Q: Which surface of the target does the binder cover? The target is a helix-turn-helix protein from Paraburkholderia megapolitana, possibly just one domain of it, and the design is a 93-residue minibinder.

Target: MSYQELISKALKGRSVNSVAKILGIPQPSLDRYVKGTQIPNYDVAFRMAEEAGVPPGEAFKMLADEAKRRKEEGQKPSFSRCSK

Starting binder: ESDYERFNRLRRRMPRRERFEMLILGMLERVPDRENPRIRRAKRAVREGRPPRRELRALEELLVEWMARQDVDPDAIMAAFVRAGERIERRRQ

A model of the two together, with the target as the first chain:
Amino acid sequence: MSYQELISKALKGRSVNSVAKILGIPQPSLDRYVKGTQIPNYDVAFRMAEEAGVPPGEAFKMLADEAKRRKEEGQKPSFSRCSK
Amino acid sequence: ESDYERFNRLRRRMPRRERFEMLILGMLERVPDRENPRIRRAKRAVREGRPPRRELRALEELLVEWMARQDVDPDAIMAAFVRAGERIERRRQ
């Protein structure tokens, strides 16, 4: 299961606003997680996993794999190599 | 009760600082002692009943990076989190 699938399962087709309230996080933060511009910290990820019905160990692995994937992509040649 | 249900029950009863500590202690349990002197010191502190509270953020970065280089076993890490959470809960009692 991928990071995007975890997010999708946590949302269940509901609005970002309503799910952010359930998760106890700011709506702009959840917007970033859905868009993929930022991955959540593990505390938020475990709340998402509970909402999604995903075992916490699998959620941990998904985030670890996604963080690794993004680091490797940042090292790949691309037309955009902006660093912050 | 499954490890999944136990993990969530433990987490729901914890303040944010303890939930973060549970994450760190669970990962710490799985990283070999030889990996890093900071890891060795943290493991020793935990064994002596002194969780590495002041260093938790720095440990998070090291542990997450190390875990990402491994093929994470979801069942093993979840069991480690549950053991860590139960230790923290016992300390509170």

A: It covers a mostly helical face with a hydrophobic patch formed by the target's Tyr42, Phe46, Pro55, Pro56 and Phe60. Charged target residues border the patch, including Asp43, Arg47, Glu50 and Lys61. All structures here are predicted, and the binding outcomes are computed from them rather than measured. Each round is compared with the baseline, the best design so far.

Q: What are the binder edits Y4T and R19H likely to do to binding?

A: Likely nothing, so the baseline stays. The binder's Thr4 keeps contact with target Pro56 but loses Pro55. Its His19 gives up arginine's salt bridge to target Asp43 and rests against Asp43 and Phe46. The like-charge encounter with target Arg47 also disappears, which may offset the loss.

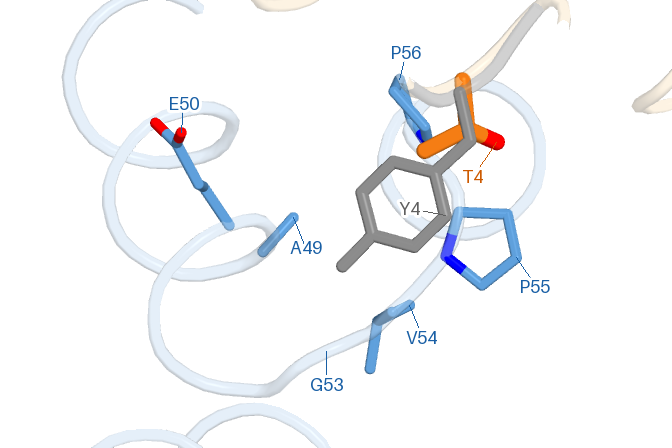
Y4T is shown near target Glu50, Pro55 and Pro56, with the old side chain gray, the new one orange and target residues blue. Dashes in these pictures mark polar contacts in a single prediction; the discussion ignores those that don't recur across predictions.

Q: Would the V72A variant outcompete the baseline for the target?

A: No, it is predicted to lose. Val72, in a binder loop, nestles against target Phe60 and Lys61, while alanine only grazes Lys61. Valine's branched side chain probably fills space that a lone methyl group cannot, and it stays.

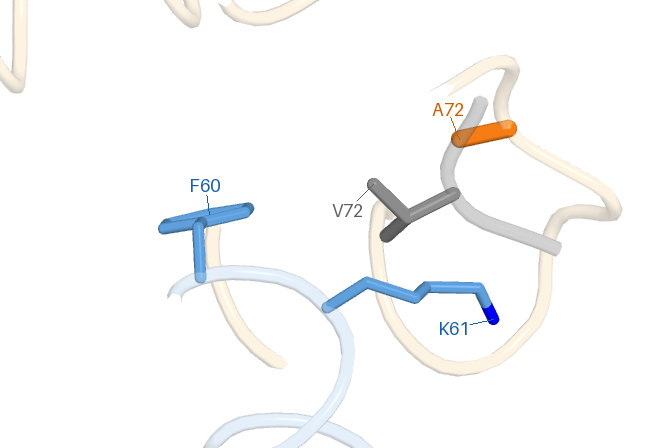
V72A is shown beside target Phe60 and Lys61.

Q: Do R19E and I77A weaken or strengthen the association with the target?

A: They weaken it greatly in the prediction and are dropped. In the baseline, binder Arg19 pairs with target Asp43, and binder Ile77 lies against target Gly57 and Phe60. The variant cannot be placed reliably, so its contacts are unknown. Repulsion between acids and lost hydrophobic bulk are both plausible causes.

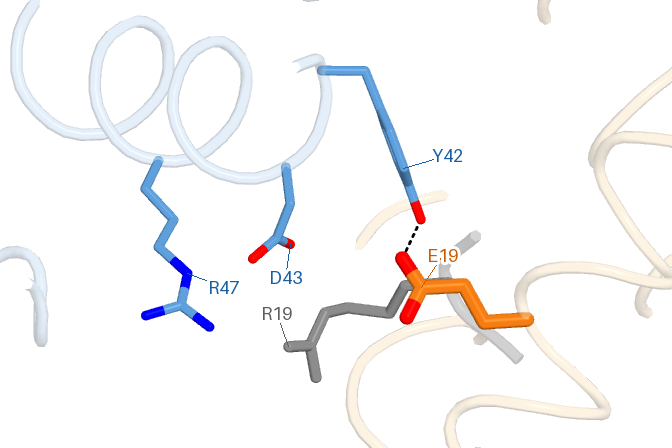
R19E is shown with target Tyr42, Asp43 and Arg47.

Q: Could R12Q and F81M give the binder a tighter hold?

A: No, a much looser hold is expected, and neither is kept. Binder Gln12 loses arginine's salt bridge to target Glu50. Binder Met81 still meets target Phe60 but no longer reaches Phe46, as the phenylalanine ring does. Either loss could be responsible.

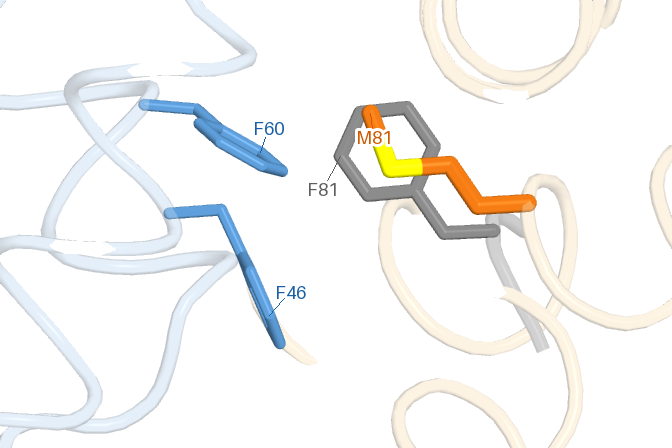
F81M is shown with target Phe46 and Phe60.

Q: Compared with the baseline, does the version with P74F and I77M have improved binding?

A: No, predicted binding declines sharply, so the baseline stands. The binder's Pro74 sits against target Gly57, Glu58 and Lys61, and its Ile77 against target Gly57 and Phe60. No dependable arrangement emerges for the variant. A large ring may crowd this close approach, or flexible methionine may fit less well than isoleucine.

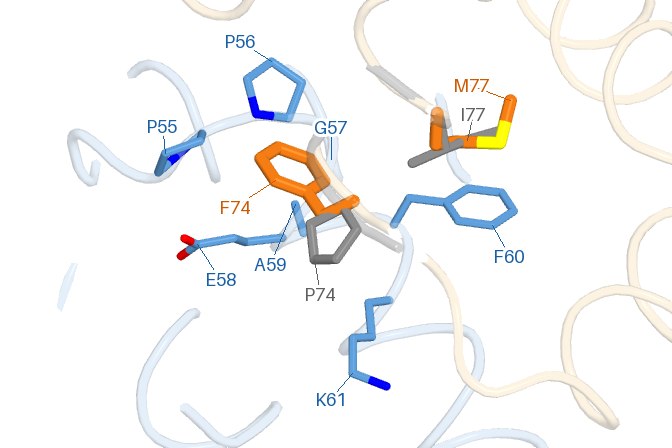
P74F and I77M are laid onto the earlier design's pose, beside target Gly57, Glu58, Phe60 and Lys61.

Q: Do L23I and I24Y weaken or strengthen binding?

A: They strengthen predicted binding, and both enter the baseline. Binder Ile23 keeps leucine's contacts with target Tyr42 and Phe46 and adds Asp43. Binder position 24, previously without a stable partner, now reaches Cys82 in the target's tail. The binder's Phe20 also gains target Asn41 and Asp43, and its Met27 gains target Tyr42. Broader coverage probably helps, though neither edit can be credited alone.

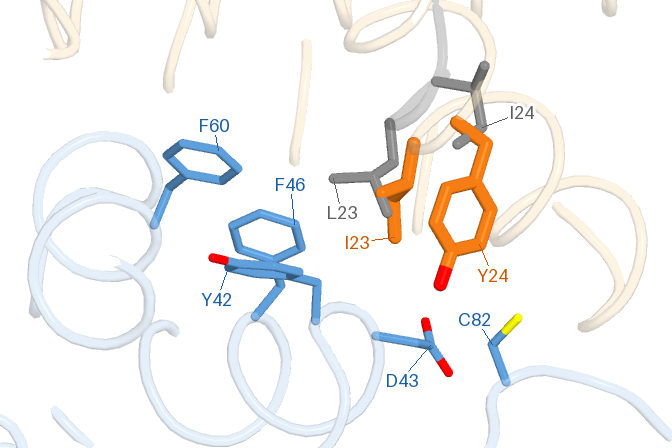
L23I and I24Y are shown with target Tyr42, Asp43, Phe46 and Cys82.

Q: What are I23Y and V64M likely to do to binding?

A: Likely very little, and neither is carried forward. Binder Tyr23 keeps the same target neighbours and adds a hydrogen bond to Asp43. Binder Met64 retains valine's contact with target Phe79 and adds Tyr42. The contacts do not explain why these additions bring no predicted gain.

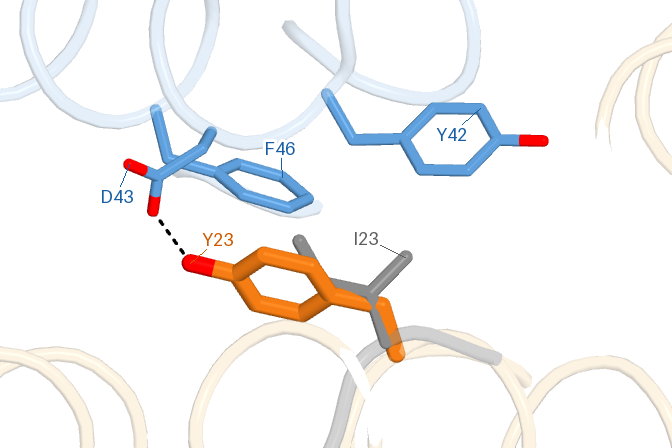
I23Y is shown among target Tyr42, Asp43 and Phe46.

Q: Would a variant with Y24I and M78R outcompete the baseline?

A: No, it is expected to lose by a wide margin and is set aside. Restoring binder Ile24 removes that position's contact with target Cys82. Binder Arg78 touches target Pro56 but loses methionine's contact with Gly57. A charge may suit this nonpolar spot poorly, but its effect cannot be separated from the loss of the tyrosine.

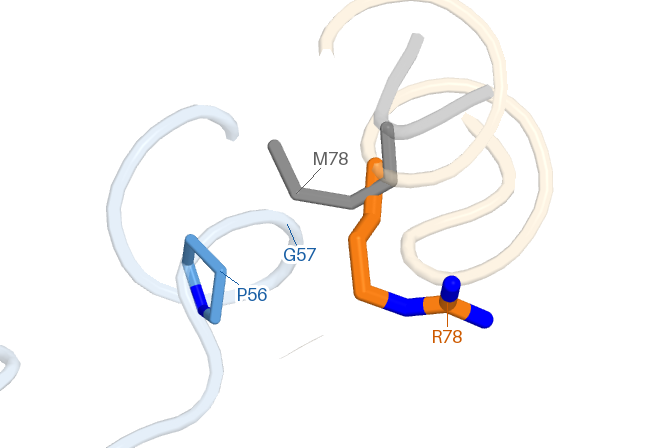
M78R is shown beside target Pro56 and Gly57.

Q: Does M67F weaken or strengthen the association?

A: It strengthens the modelled association and joins the baseline. Both side chains at binder position 67 lie against target Phe60, so the rigid aromatic ring probably fits that partner better than methionine. Elsewhere, binder Glu60 gains a hydrogen bond to target Ser83, and binder Val72 regains target Lys61. As the only edit in this round, M67F earns the credit.

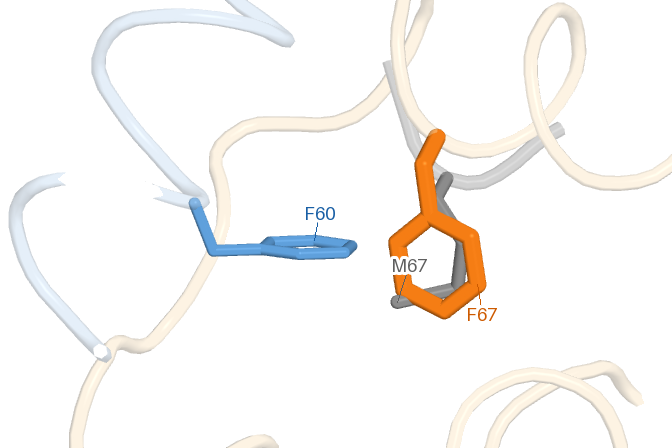
M67F is shown next to target Phe60.

Q: Could F7V and E60W tighten the binder's hold?

A: No, the computed hold is far looser, and both are discarded. Binder Val7 loses the ring's contacts with target Phe46 and Pro56. Binder Trp60 spreads over target Asn41, Tyr42, Phe60 and Phe79, but forfeits glutamate's hydrogen bonds to the target's Cys82 backbone and Ser83. The added bulk apparently cannot make up for the combined losses.

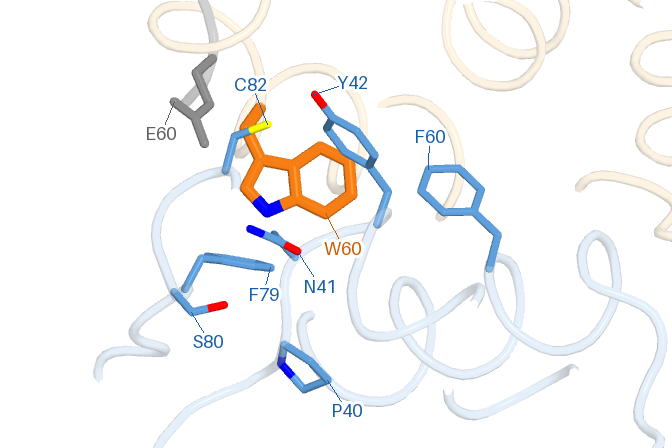
E60W is shown with target Asn41, Tyr42, Phe60, Phe79 and Cys82.

Q: Against the baseline, does binding improve with R19W and R57Q?

A: No, predicted binding falls steeply, so both arginines stay. Binder Trp19 trades the salt bridge with target Asp43 for contact with Phe46, and binder Gln57 lets go of target Ser83. The binder shifts, its Phe7 and Arg11 leaving target Phe46 and its Arg12 parting from target Glu50. The bulky tryptophan may be pushing it out of place.

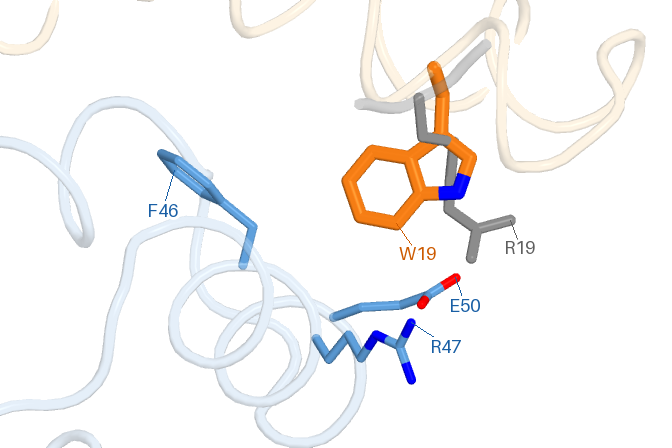
R19W is shown near target Phe46, Arg47 and Glu50, with the old binder laid onto the new pose.

Q: Do Y4F and R19S weaken or strengthen binding?

A: They weaken modelled binding severely, leaving the baseline unchanged. Binder Phe4 preserves tyrosine's contacts with target Pro55 and Pro56, but binder Ser19 only brushes target Asp43, with no salt bridge. Hydrogen bonds to the target's tail also vanish. Serine may be too small to cover Asp43 as arginine or histidine does, though Y4F could contribute.

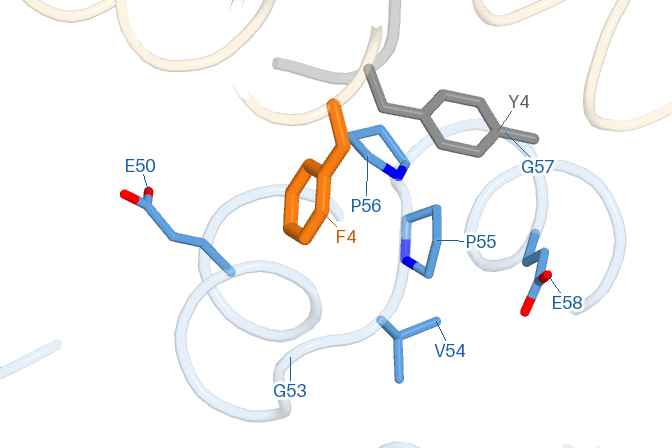
Y4F is shown near target Pro55, Pro56 and Gly57.

Q: What are Y4I and F81Y likely to do to binding?

A: Likely diminish it a great deal, so neither is adopted. Binder Ile4 keeps target Pro56 but loses Pro55, and some hydrogen bonds to the tail disappear. Binder Tyr81 still spans target Phe46 and Phe60. Since the Thr4 variant loses Pro55 without apparent cost, a hydroxyl among those nonpolar rings is a plausible, unproven cause.

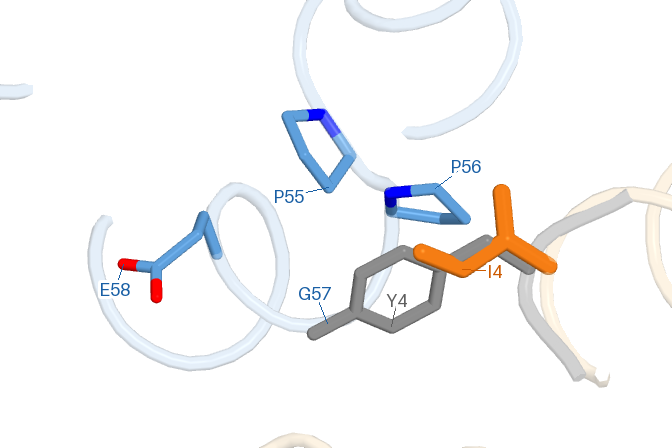
Y4I is shown beside target Pro55 and Pro56.

Q: Would V72A, made on the current baseline, outcompete it?

A: No, it is predicted to lose heavily, and valine stays. Binder Ala72 again gives up target Phe60 and scarcely reaches Lys61. The binder's Arg16 and Glu60 also lose hydrogen bonds to the target's tail. The gains elsewhere apparently do not make this loop contact dispensable.

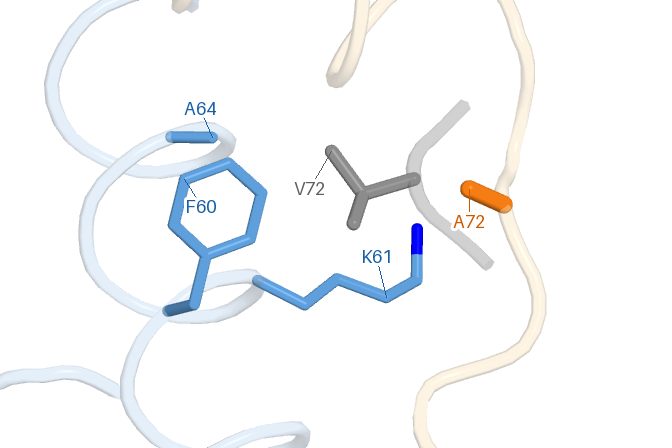
V72A is shown with target Phe60, Lys61 and Ala64.

Q: Do Y4D and N8Q weaken or strengthen the association?

A: They strengthen it in the prediction, giving a new baseline. Binder Asp4 keeps the contacts with target Pro55 and Pro56 and adds a hydrogen bond to the Gly57 backbone. At binder position 8, asparagine only skims target Glu50 and Pro56, while the longer glutamine settles against Pro56 and hydrogen bonds to the Phe46 backbone. Satisfying these backbone groups plausibly helps, though each edit's share is unknown.

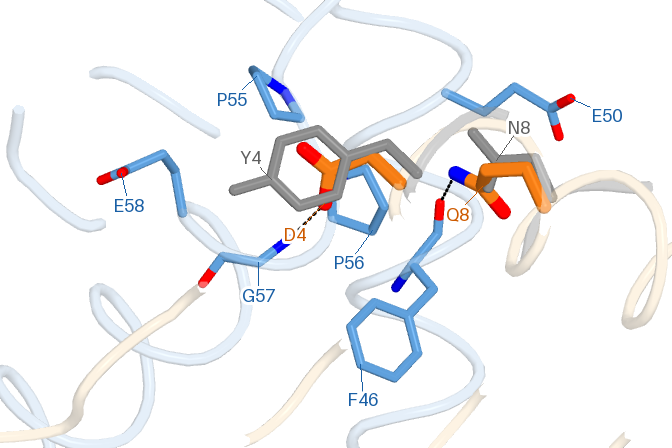
Y4D and N8Q are shown with target Phe46, Glu50, Pro55, Pro56 and Gly57.

Q: Could M27L and E60D give the binder a tighter hold?

A: No, the expected hold is much looser, and both are dropped. Binder Leu27 touches target Tyr42 and Phe60, as methionine does. Binder Asp60 loses glutamate's contact and backbone hydrogen bond with target Cys82, and merely grazes Tyr42. The salt bridge from binder Asp71 to target Lys61 also breaks. Aspartate may be too short for the tail, although leucine could share the blame.

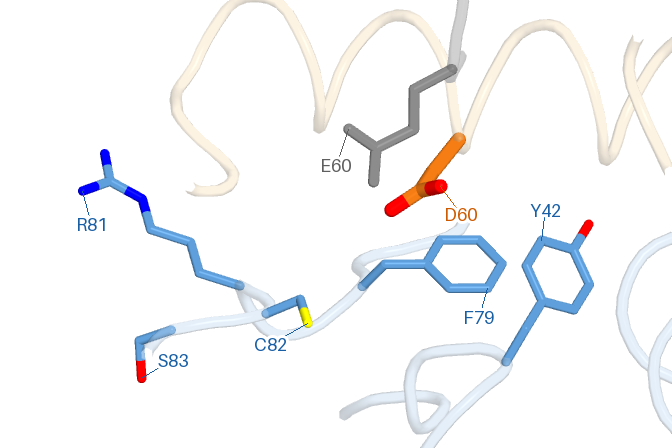
E60D is shown with target Tyr42, Cys82 and Ser83.

Q: Compared with the baseline, does the version with F20K and M27L bind better?

A: No, computed binding declines, and the baseline holds. Binder Lys20 loses phenylalanine's contact with target Cys82, while binder Leu27 again keeps its partners. The binder's Glu60 loses its hydrogen bond, and its Met78 and Phe81 slip off target Phe46 and Phe60 respectively. Either edit might unsettle the surrounding fit.

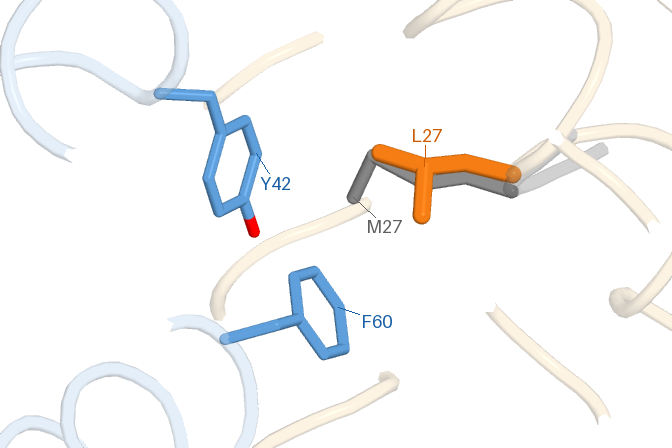
M27L is shown with target Tyr42 and Phe60.

Q: Do M27L and V72F weaken or strengthen binding?

A: They weaken predicted binding and are not kept. Binder Leu27 keeps its neighbours, and binder Phe72 adds target Ala64 to Phe60 and Lys61. However, binder Asp71 loses its salt bridge, binder Glu60 its hydrogen bond, and binder Met78 its contact with target Phe46. The ring may crowd the loop, but every variant containing M27L fares worse, so leucine is also suspect.

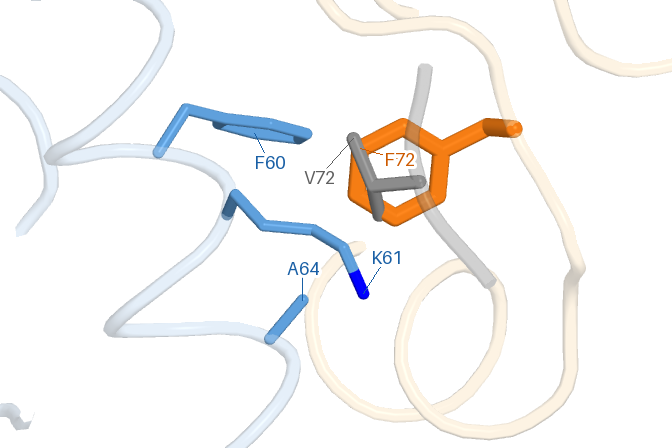
V72F is shown beside target Phe60, Lys61 and Ala64.

Q: Which design is best overall?

A: The one carrying Y4D, N8Q, L23I, I24Y and M67F. It is predicted to bind far better than the start, and its interface is modelled with confidence.

Final binder: ESDDERFQRLRRRMPRRERFEMIYLGMLERVPDRENPRIRRAKRAVREGRPPRRELRALEELLVEWFARQDVDPDAIMAAFVRAGERIERRRQ

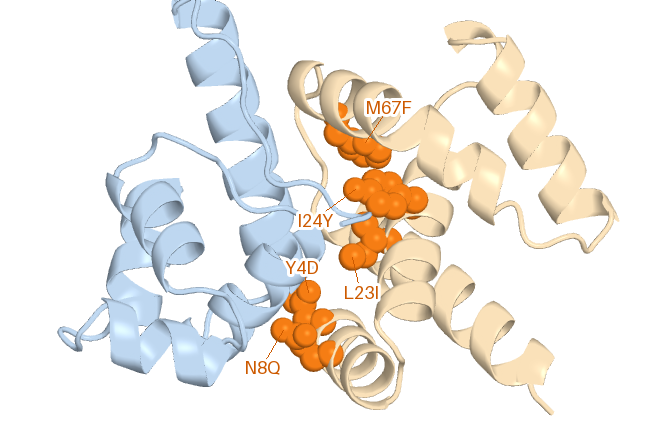
The whole final complex is shown with the target pale blue, the binder pale orange and side chains that differ from the start as orange spheres.

Q: What does this target want from a binder?

A: The predictions favor close hydrophobic cover over the target's Tyr42, Phe46, Pro56 and Phe60, supplied by the binder's Phe7, Ile23, Met27, Phe67, Val72, Ile77, Met78 and Phe81. The clearest evidence comes from single edits facing target Phe60: phenylalanine is preferred to methionine at binder position 67, and valine to alanine at 72.

Around that patch, they favor polar side chains with suitable reach. The binder's Asp4, Gln8 and Glu60 hydrogen bond to the target backbone. Salt bridges join binder Arg11 and Arg19 to target Asp43, binder Arg12 to target Glu50, and binder Asp71 to target Lys61. Aromatic rings at binder positions 20 and 24 meet target Cys82.

The predictions disfavor variants that shrink binder positions 7, 60 or 77, put large rings at 60, 72 or 74, add charge at 20 or 78, or replace Met27 or Phe81. At binder position 19, histidine appears tolerated, while glutamate, serine and tryptophan occur only in far poorer variants. These cautions come from paired edits, so each is tentative. Extra contacts alone do not ensure a predicted gain, and the favored designs add them while largely preserving the hydrophobic cover and its polar rim.